Scientist: The target is a CoA-binding domain-containing protein from Chloroflexota: MSKIKELVETPHTFAVVGVSQDKSKYGYELFEVLTKHGHTVMPVNPKYNNIEDCACYPSLAALPKVPDAVISAISPAAAEQLAETCADLHMPVLWMPPGTDSAEAIEVCKQKNLHAIYDICPVFVLKLPRERWTELP

The starting nanobody, numbered sequentially, is: QVQLVESGGGLVQAGGSLRLSCAASGSILRSFDMGWYRQAPGKQRELVAAIIGESLIYYADSVKGRFTLSRDNAKNTVYLQMNSLKPEDTAVYYCNVFYGERYWGQGTQVTVSS

Structure prediction before any mutation:
């Protein structure tokens, strides 16, 4: 079973790095879509104390528990450092949607045995009808 | 910044065909997720077809078997071949791309006359 299918089929906990209070931004869309599908989101952005009614954490190190996956909503320029931080904190999965990853970040994931998901956007996946999730890579 | 150029819309008789294209340009450095949405007057925008990741292709049930999505990676362009068109396919068709952020085209009108 693919890791993507595993993560989306039943409720899981996600840390989303780069969640914004700006509802027009991808980070907010991720927060909203994951929440609507029954997942728990731990937003991470040092700029905010909360997103809606949900506590927002200043860093991955400040999270109250290890998430099932970390999803990046930040620029690819920060991706290598994010992968290093995820590896140092023993995060199980780093999900870097298209336009948030880098070759350097992917290499860090390989060297540190951090499971990387890239080249697929979780919002697109979650907006598919549920019966189509059996086709996920 | 990503810029989308849509083309191929127009007026066609029922049973006819049209081919839409959406060329993505700008700051795209790698593969991206891309889809076509449509919006008929008074209705919400709906997903019609999408390429997600390297090989997952989705079609809405209302268009499956009639519409075919393809991609030219060298040109960062996706095509929607629409065959056996019906009046209910009449809508503005929007290209949507995700690459770091979500981008929308301005839309192209498809009108299918009976």
């Amino acid at each position: 079973m693919s890791k993507i299918k595993e993560l989306v089929e039943t409720p899981h906990t996600f840390a989303v790095v780069g969640v914004s209070q700006d509802k027009s931004k991808y980070g907010y869309e991720l927060f909203e879509v994951l929440t609507k599908h029954g997942h728990t989101v731990m937003p991470v952005n040092p700029k905010y104390n909360n997103i809606e009614d949900c506590a927002c954490y200043p860093s991955l190190a400040a999270l109250p528990k290890v998430p099932d996956a970390v999803i990046s909503a930040i620029s690819p320029a920060a991706a290598e450092q994010l992968a290093e931080t995820c590896a140092d904190l023993h995060m199980p999965v780093l999900w870097m949607p298209p336009g948030t990853d880098s070759a350097e970040a992917i290499e860090v994931c390989k060297q540190k045995n951090l499971h990387a998901i890239y080249d697929i956007c979780p919002v697109f996946v979650l907006k598919l009808p549920r019966e189509r999730w059996t086709e996920l890579p | 910044q990503v810029q989308l150029v849509e083309s191929g819309g127009g007026l066609v008789q029922a049973g006819g065909s049209l081919r839409l294209s959406c060329a993505a340009s700008g700051s795209i450095l790698r593969s991206f997720d891309m889809g076509w949405y449509r919006q008929a007057p008074g209705k919400q925008r709906e997903l019609v077809a999408a390429i997600i990741g390297e090989s997952l292709i989705y079609y809405a049930d209302s268009v499956k078997g009639r519409f075919t999505l393809s991609r030219d990676n060298a040109k960062n362009t996706v095509y929607l071949q629409m065959n056996s068109l019906k009046p209910e396919d009449t809508a503005v068709y929007y290209c949507n791309v995700f690459y770091g952020e979500r981008y929308w085209g301005q839309g192209t009108q498809v009108t299918v006359s009976s």

Colleague: Every structure and binding outcome we discuss is a computational prediction rather than a measurement.

Scientist: Take Y to W at position 58, G to D at 100 and R to L at 102. On the target, Y58 rests against L128, P129 and R132, G100 hydrogen-bonds backbone to backbone with P98, and R102 salt-bridges E29. What does this do to binding?

Colleague: It impairs predicted binding, so the starting design remains the incumbent. No reliable pose emerges, and no single substitution can be blamed.

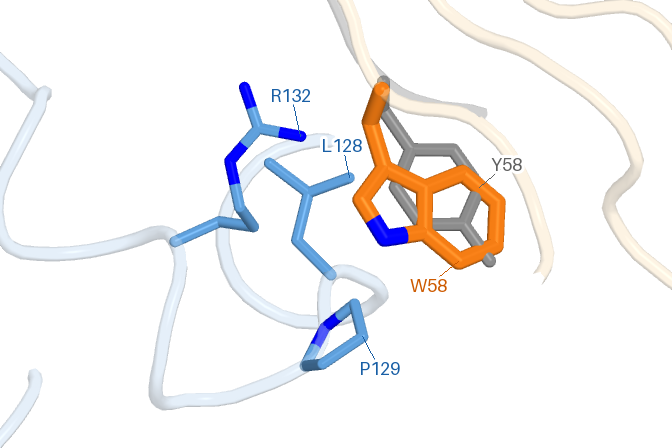
Y to W at position 58 near target L128, P129 and R132, with the old side chain gray, the new one orange and target residues blue. Here and below, any dashes link polar atoms that lie close in one sampled model; a bond that most other predictions lack is treated as absent in the text.

Scientist: Next come M to V at position 34, I to L at 52 and Y to L at 59. M34 grazes target F124, I52 lies against target I120, F124 and L128, and Y59's backbone hydrogen-bonds to target R132. How is the bound state affected?

Colleague: It is predicted to be stabilised, and this variant becomes the incumbent. V34 and L59 preserve the old contacts, while L52 packs only against target F124. The contacts don't explain the gain.

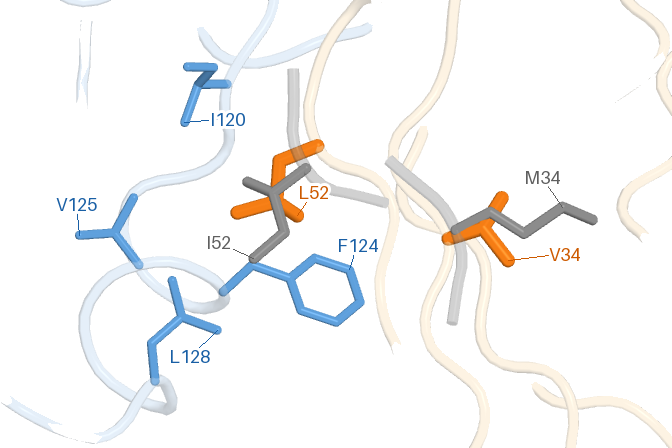
I to L at position 52 and M to V at 34, with target I120, F124, V125 and L128.

Scientist: Would G to V at position 53 with E to D at 101 hurt? G53 shares a backbone hydrogen bond with target D119, while E101 leans on target Y26 and bonds to its backbone.

Colleague: Yes, it's predicted to hurt badly, leaving no dependable pose. The shorter aspartate may fall short of Y26, or branched valine may strain its loop, but the effects can't be separated.

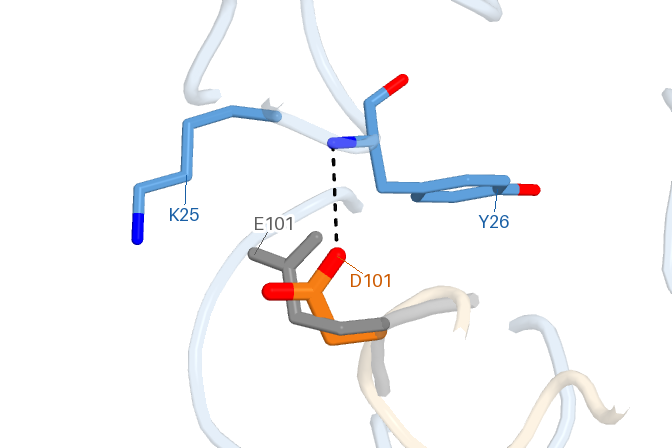
E to D at position 101, with target K25 and Y26.

Scientist: In CDR1, D33 hydrogen-bonds to the backbone of target C121 and packs against target F124. Is binding better or worse after D to G at position 33?

Colleague: Far worse, the prediction says, with no convincing placement of the binder. Glycine has no side chain to accept that hydrogen bond, so an anchor is probably lost.

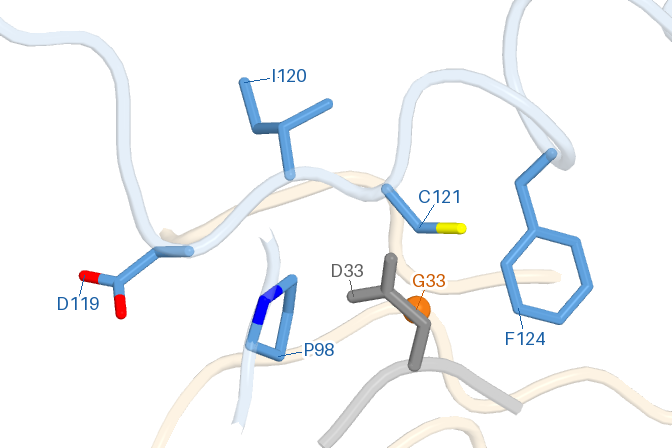
D to G at position 33, with target P98, D119, I120, C121 and F124.

Scientist: L56, in CDR2, lies against target E135. Explain what L to V at position 56 does.

Colleague: It enhances predicted binding and gives a new incumbent. V56 has no lasting target contact, but binder E101 now meets target K25, and binder R102 is no longer close to the like-charged target K127. The benefit may be indirect, through a small adjustment in fit.

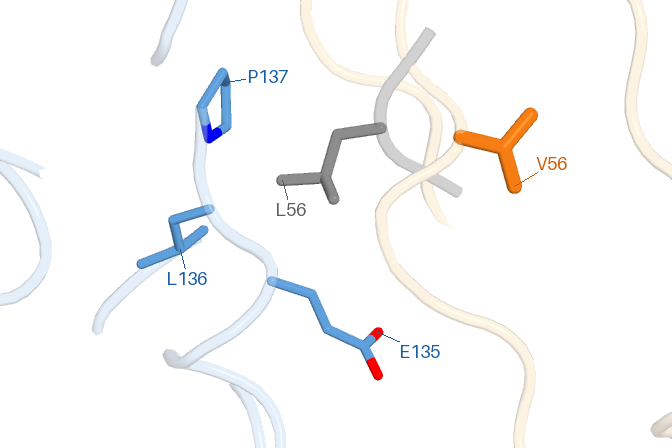
L to V at position 56, with target E135, L136 and P137.

Scientist: How would you characterise R to F at position 102? This CDR3 arginine packs against target E29 and forms a salt bridge with it.

Colleague: The modelled complex is stabilised, and the substitution is carried forward. F102 nestles against target Y26, E29, C121, V123 and F124, while binder I57 gains target P137. Covering that largely nonpolar patch with a ring seems worth more than the salt bridge.

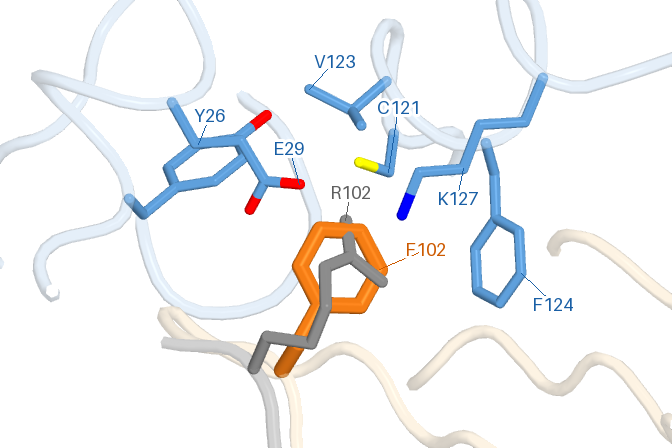
R to F at position 102, with target Y26, E29, C121, V123, F124 and K127.

Scientist: On this incumbent, would D to G at position 33 hurt? D33 now touches target P98 as well as F124, and still bonds to C121's backbone.

Colleague: Yes, severely, according to the prediction. G33 only skims target D119 and F124. Binder F32 and L52 pick up target P98 and P137 respectively, but L52 leaves F124, and binder G53 loses its bond to D119. The aspartate appears to hold the neighbouring loop in place too.

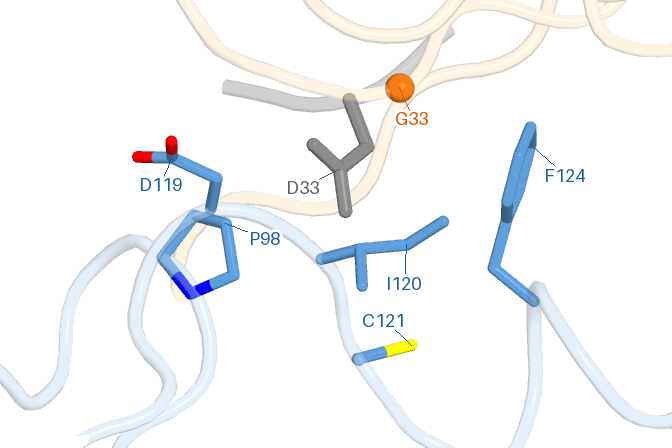
D to G at position 33, with target P98, D119, I120, C121 and F124.

Scientist: Better or worse after F to H at position 102, where the phenyl ring covers target Y26, E29, C121, V123 and F124?

Colleague: Worse, in the prediction. H102 hydrogen-bonds to target E29 but gives up the packing, and binder S31 loses its bond to target D119. A smaller, polar ring probably suits this greasy surface less well.

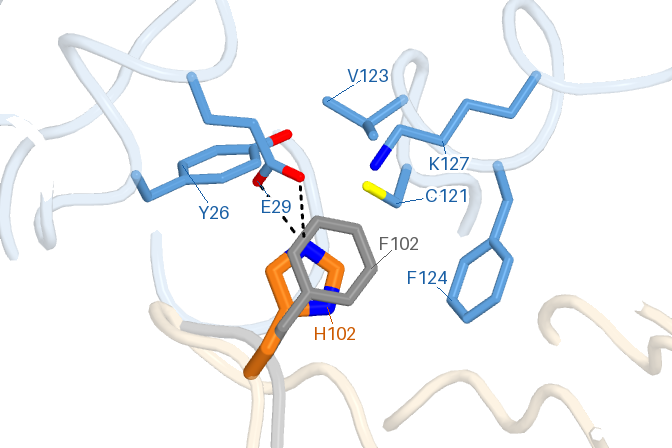
F to H at position 102, with target Y26, E29, C121, V123, F124 and K127.

Scientist: F98, also in CDR3, sits among target Y26, P97, P98, C121 and F124. What does F to G at position 98 do?

Colleague: It greatly impairs predicted binding. G98 just brushes target F124, the binder shifts, and its D33, G53 and I57 all lose contacts. The ring likely fills a hollow that sets the whole orientation.

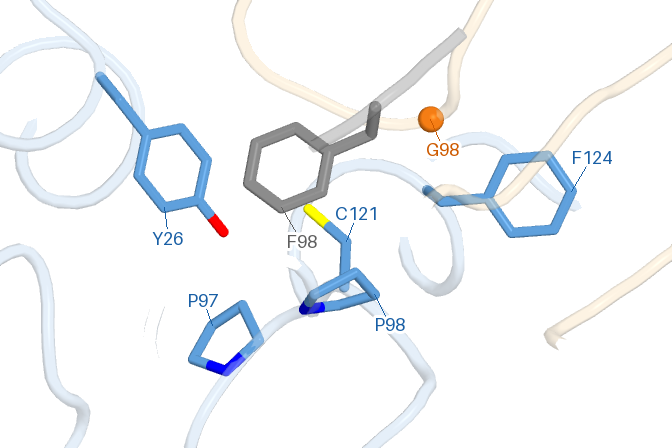
F to G at position 98, with target Y26, P97, P98, C121 and F124.

Scientist: Consider F to Y at position 32 with L to I at 52. F32 lightly touches target P98, and L52 now packs against target I120 and F124. What happens to the bound state?

Colleague: It is predicted to be destabilised. Y32 remains marginal, I52 keeps only target I120, and the bond between binder G53 and target D119 disappears. Isoleucine's branching may fit less well here, though the tyrosine could contribute.

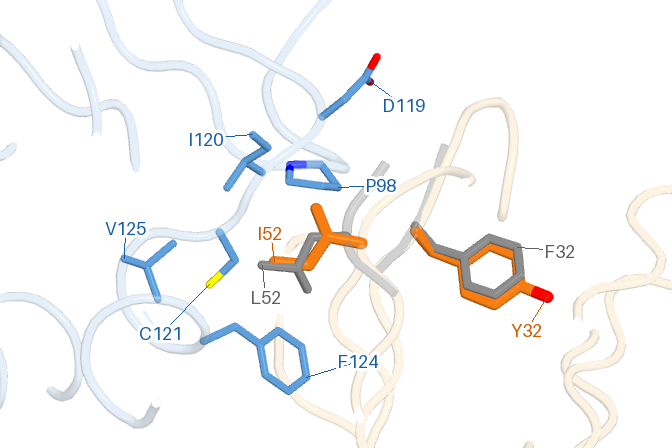
L to I at position 52 and F to Y at 32, with target P98, D119, I120, C121, F124 and V125.

Scientist: Y99 lies on the target's loop at P98 and G99. Would Y to M at position 99 hurt?

Colleague: Yes, it's expected to. M99 hardly reaches either residue, and binder I57 loses target P137. A flat ring presumably covers this loop better than a flexible chain.

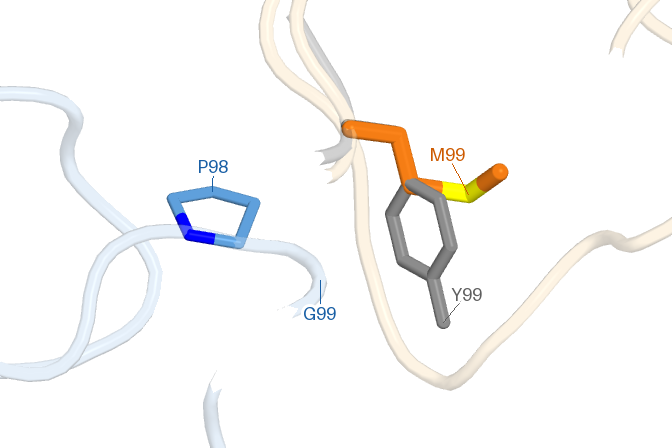
Y to M at position 99, with target P98 and G99.

Scientist: Now S to E at position 55, N to D at 96 and Y to L at 99. S55 has no consistent partner, N96 touches target F124, and Y99 covers target P98 and G99. Better or worse?

Colleague: Much worse, as modelled. D96 and L99 keep those contacts and E55 reaches target P137, but binder S31 loses its bond to target D119. Added negative charge near nonpolar residues may be costly, as may losing the ring. Neither is isolated here.

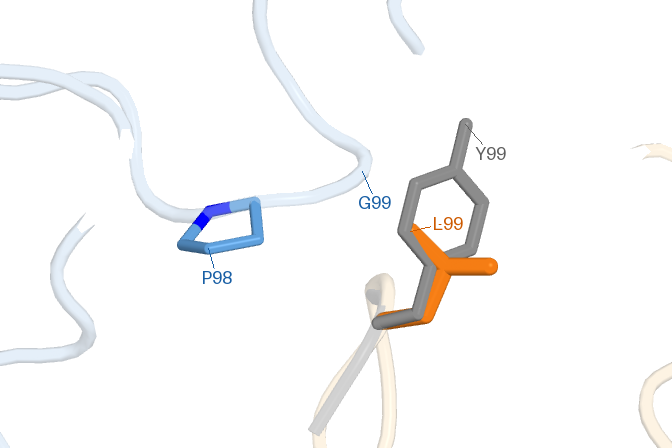
Y to L at position 99, with target P98 and G99.

Scientist: Explain the effect of R to H at position 30, D to K at 33 and I to M at 57. R30 salt-bridges target D101 and D119, D33 bonds to target C121's backbone, and I57 touches target L128 and P137.

Colleague: Predicted binding is heavily impaired, and no credible pose remains. Histidine is a poor salt-bridge partner, and lysine cannot accept a hydrogen bond as aspartate does. That fits the glycine results at 33, although any of these substitutions could contribute.

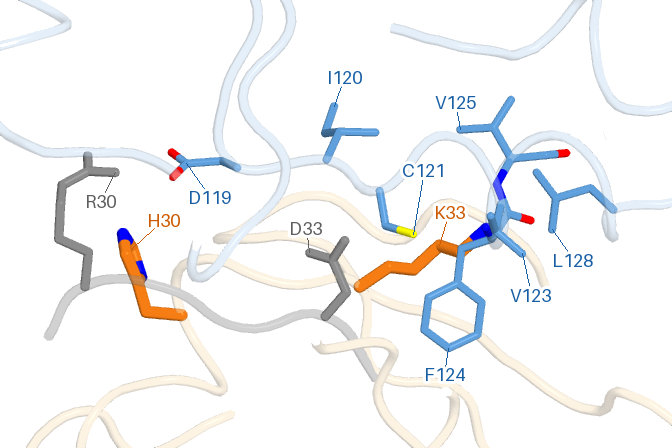
D to K at position 33 and R to H at 30, overlaid on the incumbent's pose, with target D119, I120, C121, V123, F124, V125 and L128.

Scientist: How does the bound state respond to G to W at position 53 with I to T at 57? G53 has its backbone bond to target D119, and I57 packs against target L128 and P137.

Colleague: It is computed to be stabilised, making this the incumbent. W53 packs against target D119 in place of the bond, and T57 only grazes target E135. Binder S31, S55 and V56 gain packing against target D119, I120 and P137 respectively. CDR2 seems to settle differently, though neither substitution can claim the credit alone.

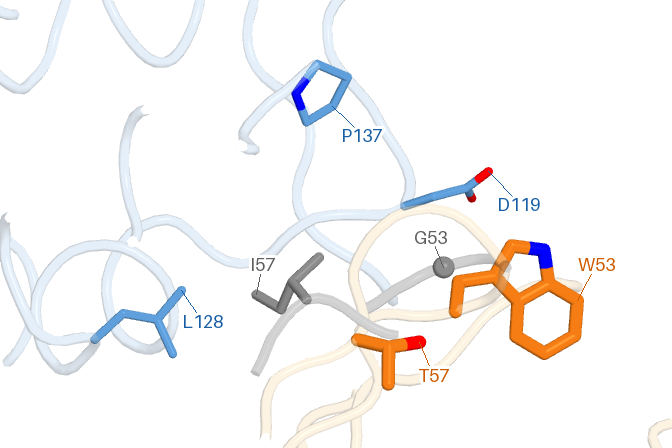
I to T at position 57 and G to W at 53, with target D119, L128 and P137.

Scientist: Would G to S at position 100 hurt, given G100's backbone bond to target P98?

Colleague: No, the prediction shows no real effect, and the incumbent stays. S100 keeps that bond, touches target G99 and bonds to its backbone, while binder L29 loses target P76. The gains and loss may cancel.

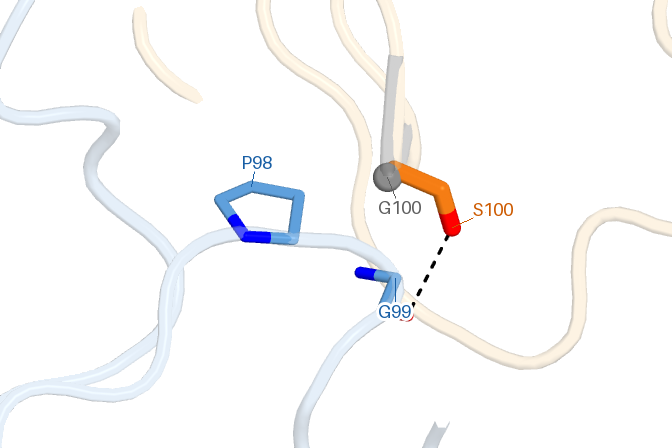
G to S at position 100, with target P98 and G99.

Scientist: Better or worse after F to I at position 102? F102 still spans target Y26, E29, C121, V123 and F124.

Colleague: Far worse, by the prediction. I102 reaches only Y26 and E29. Binder L47 and L52 gain target L128 and V125, but binder L29 and S31 let go of target P76 and D119. Hydrophobicity alone seems insufficient without the ring's breadth.

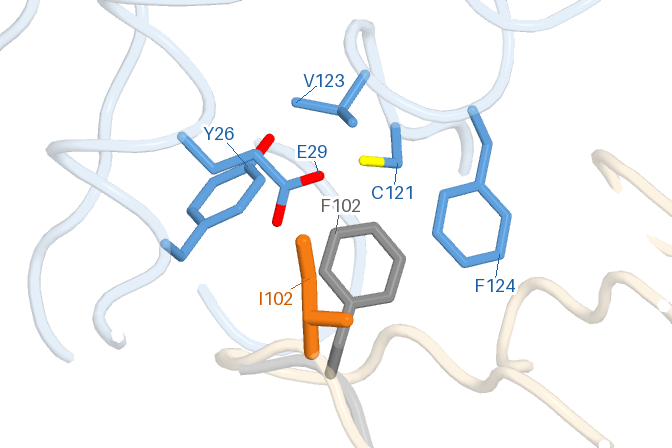
F to I at position 102, with target Y26, E29, C121, V123 and F124.

Scientist: Which design is best overall?

Colleague: The one carrying V34, L52, W53, V56, T57, L59 and F102. It has a confidently modelled interface and is predicted to bind far better than the start: QVQLVESGGGLVQAGGSLRLSCAASGSILRSFDVGWYRQAPGKQRELVAAILWESVTYLADSVKGRFTLSRDNAKNTVYLQMNSLKPEDTAVYYCNVFYGEFYWGQGTQVTVSS

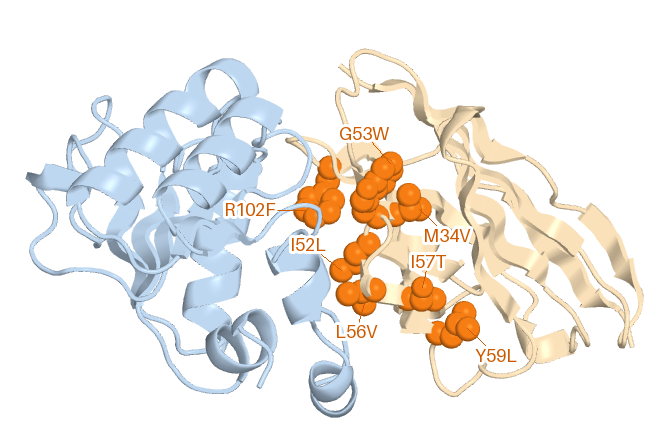
The final complex, with the target pale blue, the binder pale orange and side chains that differ from the start as orange spheres.

Scientist: So what does this target want from a binder?

Colleague: The predictions favor phenylalanines at binder positions 98 and 102, covering the surface around target Y26, C121 and F124, aspartate at 33 to engage target C121's backbone, and tyrosine at 99 over target P98 and G99. They also favor valine over leucine at 56, while 100 takes glycine or serine.

Support is less direct for L52, for W53 paired with T57, and for the retained binder contacts: R30 and S31 with target D119, E101 with target Y26, and Y58 and D61 with target R132. The predictions argue against glycine at 33 or 98, methionine at 99, and replacing the phenyl ring at 102 with a charged, polar or smaller aliphatic side chain.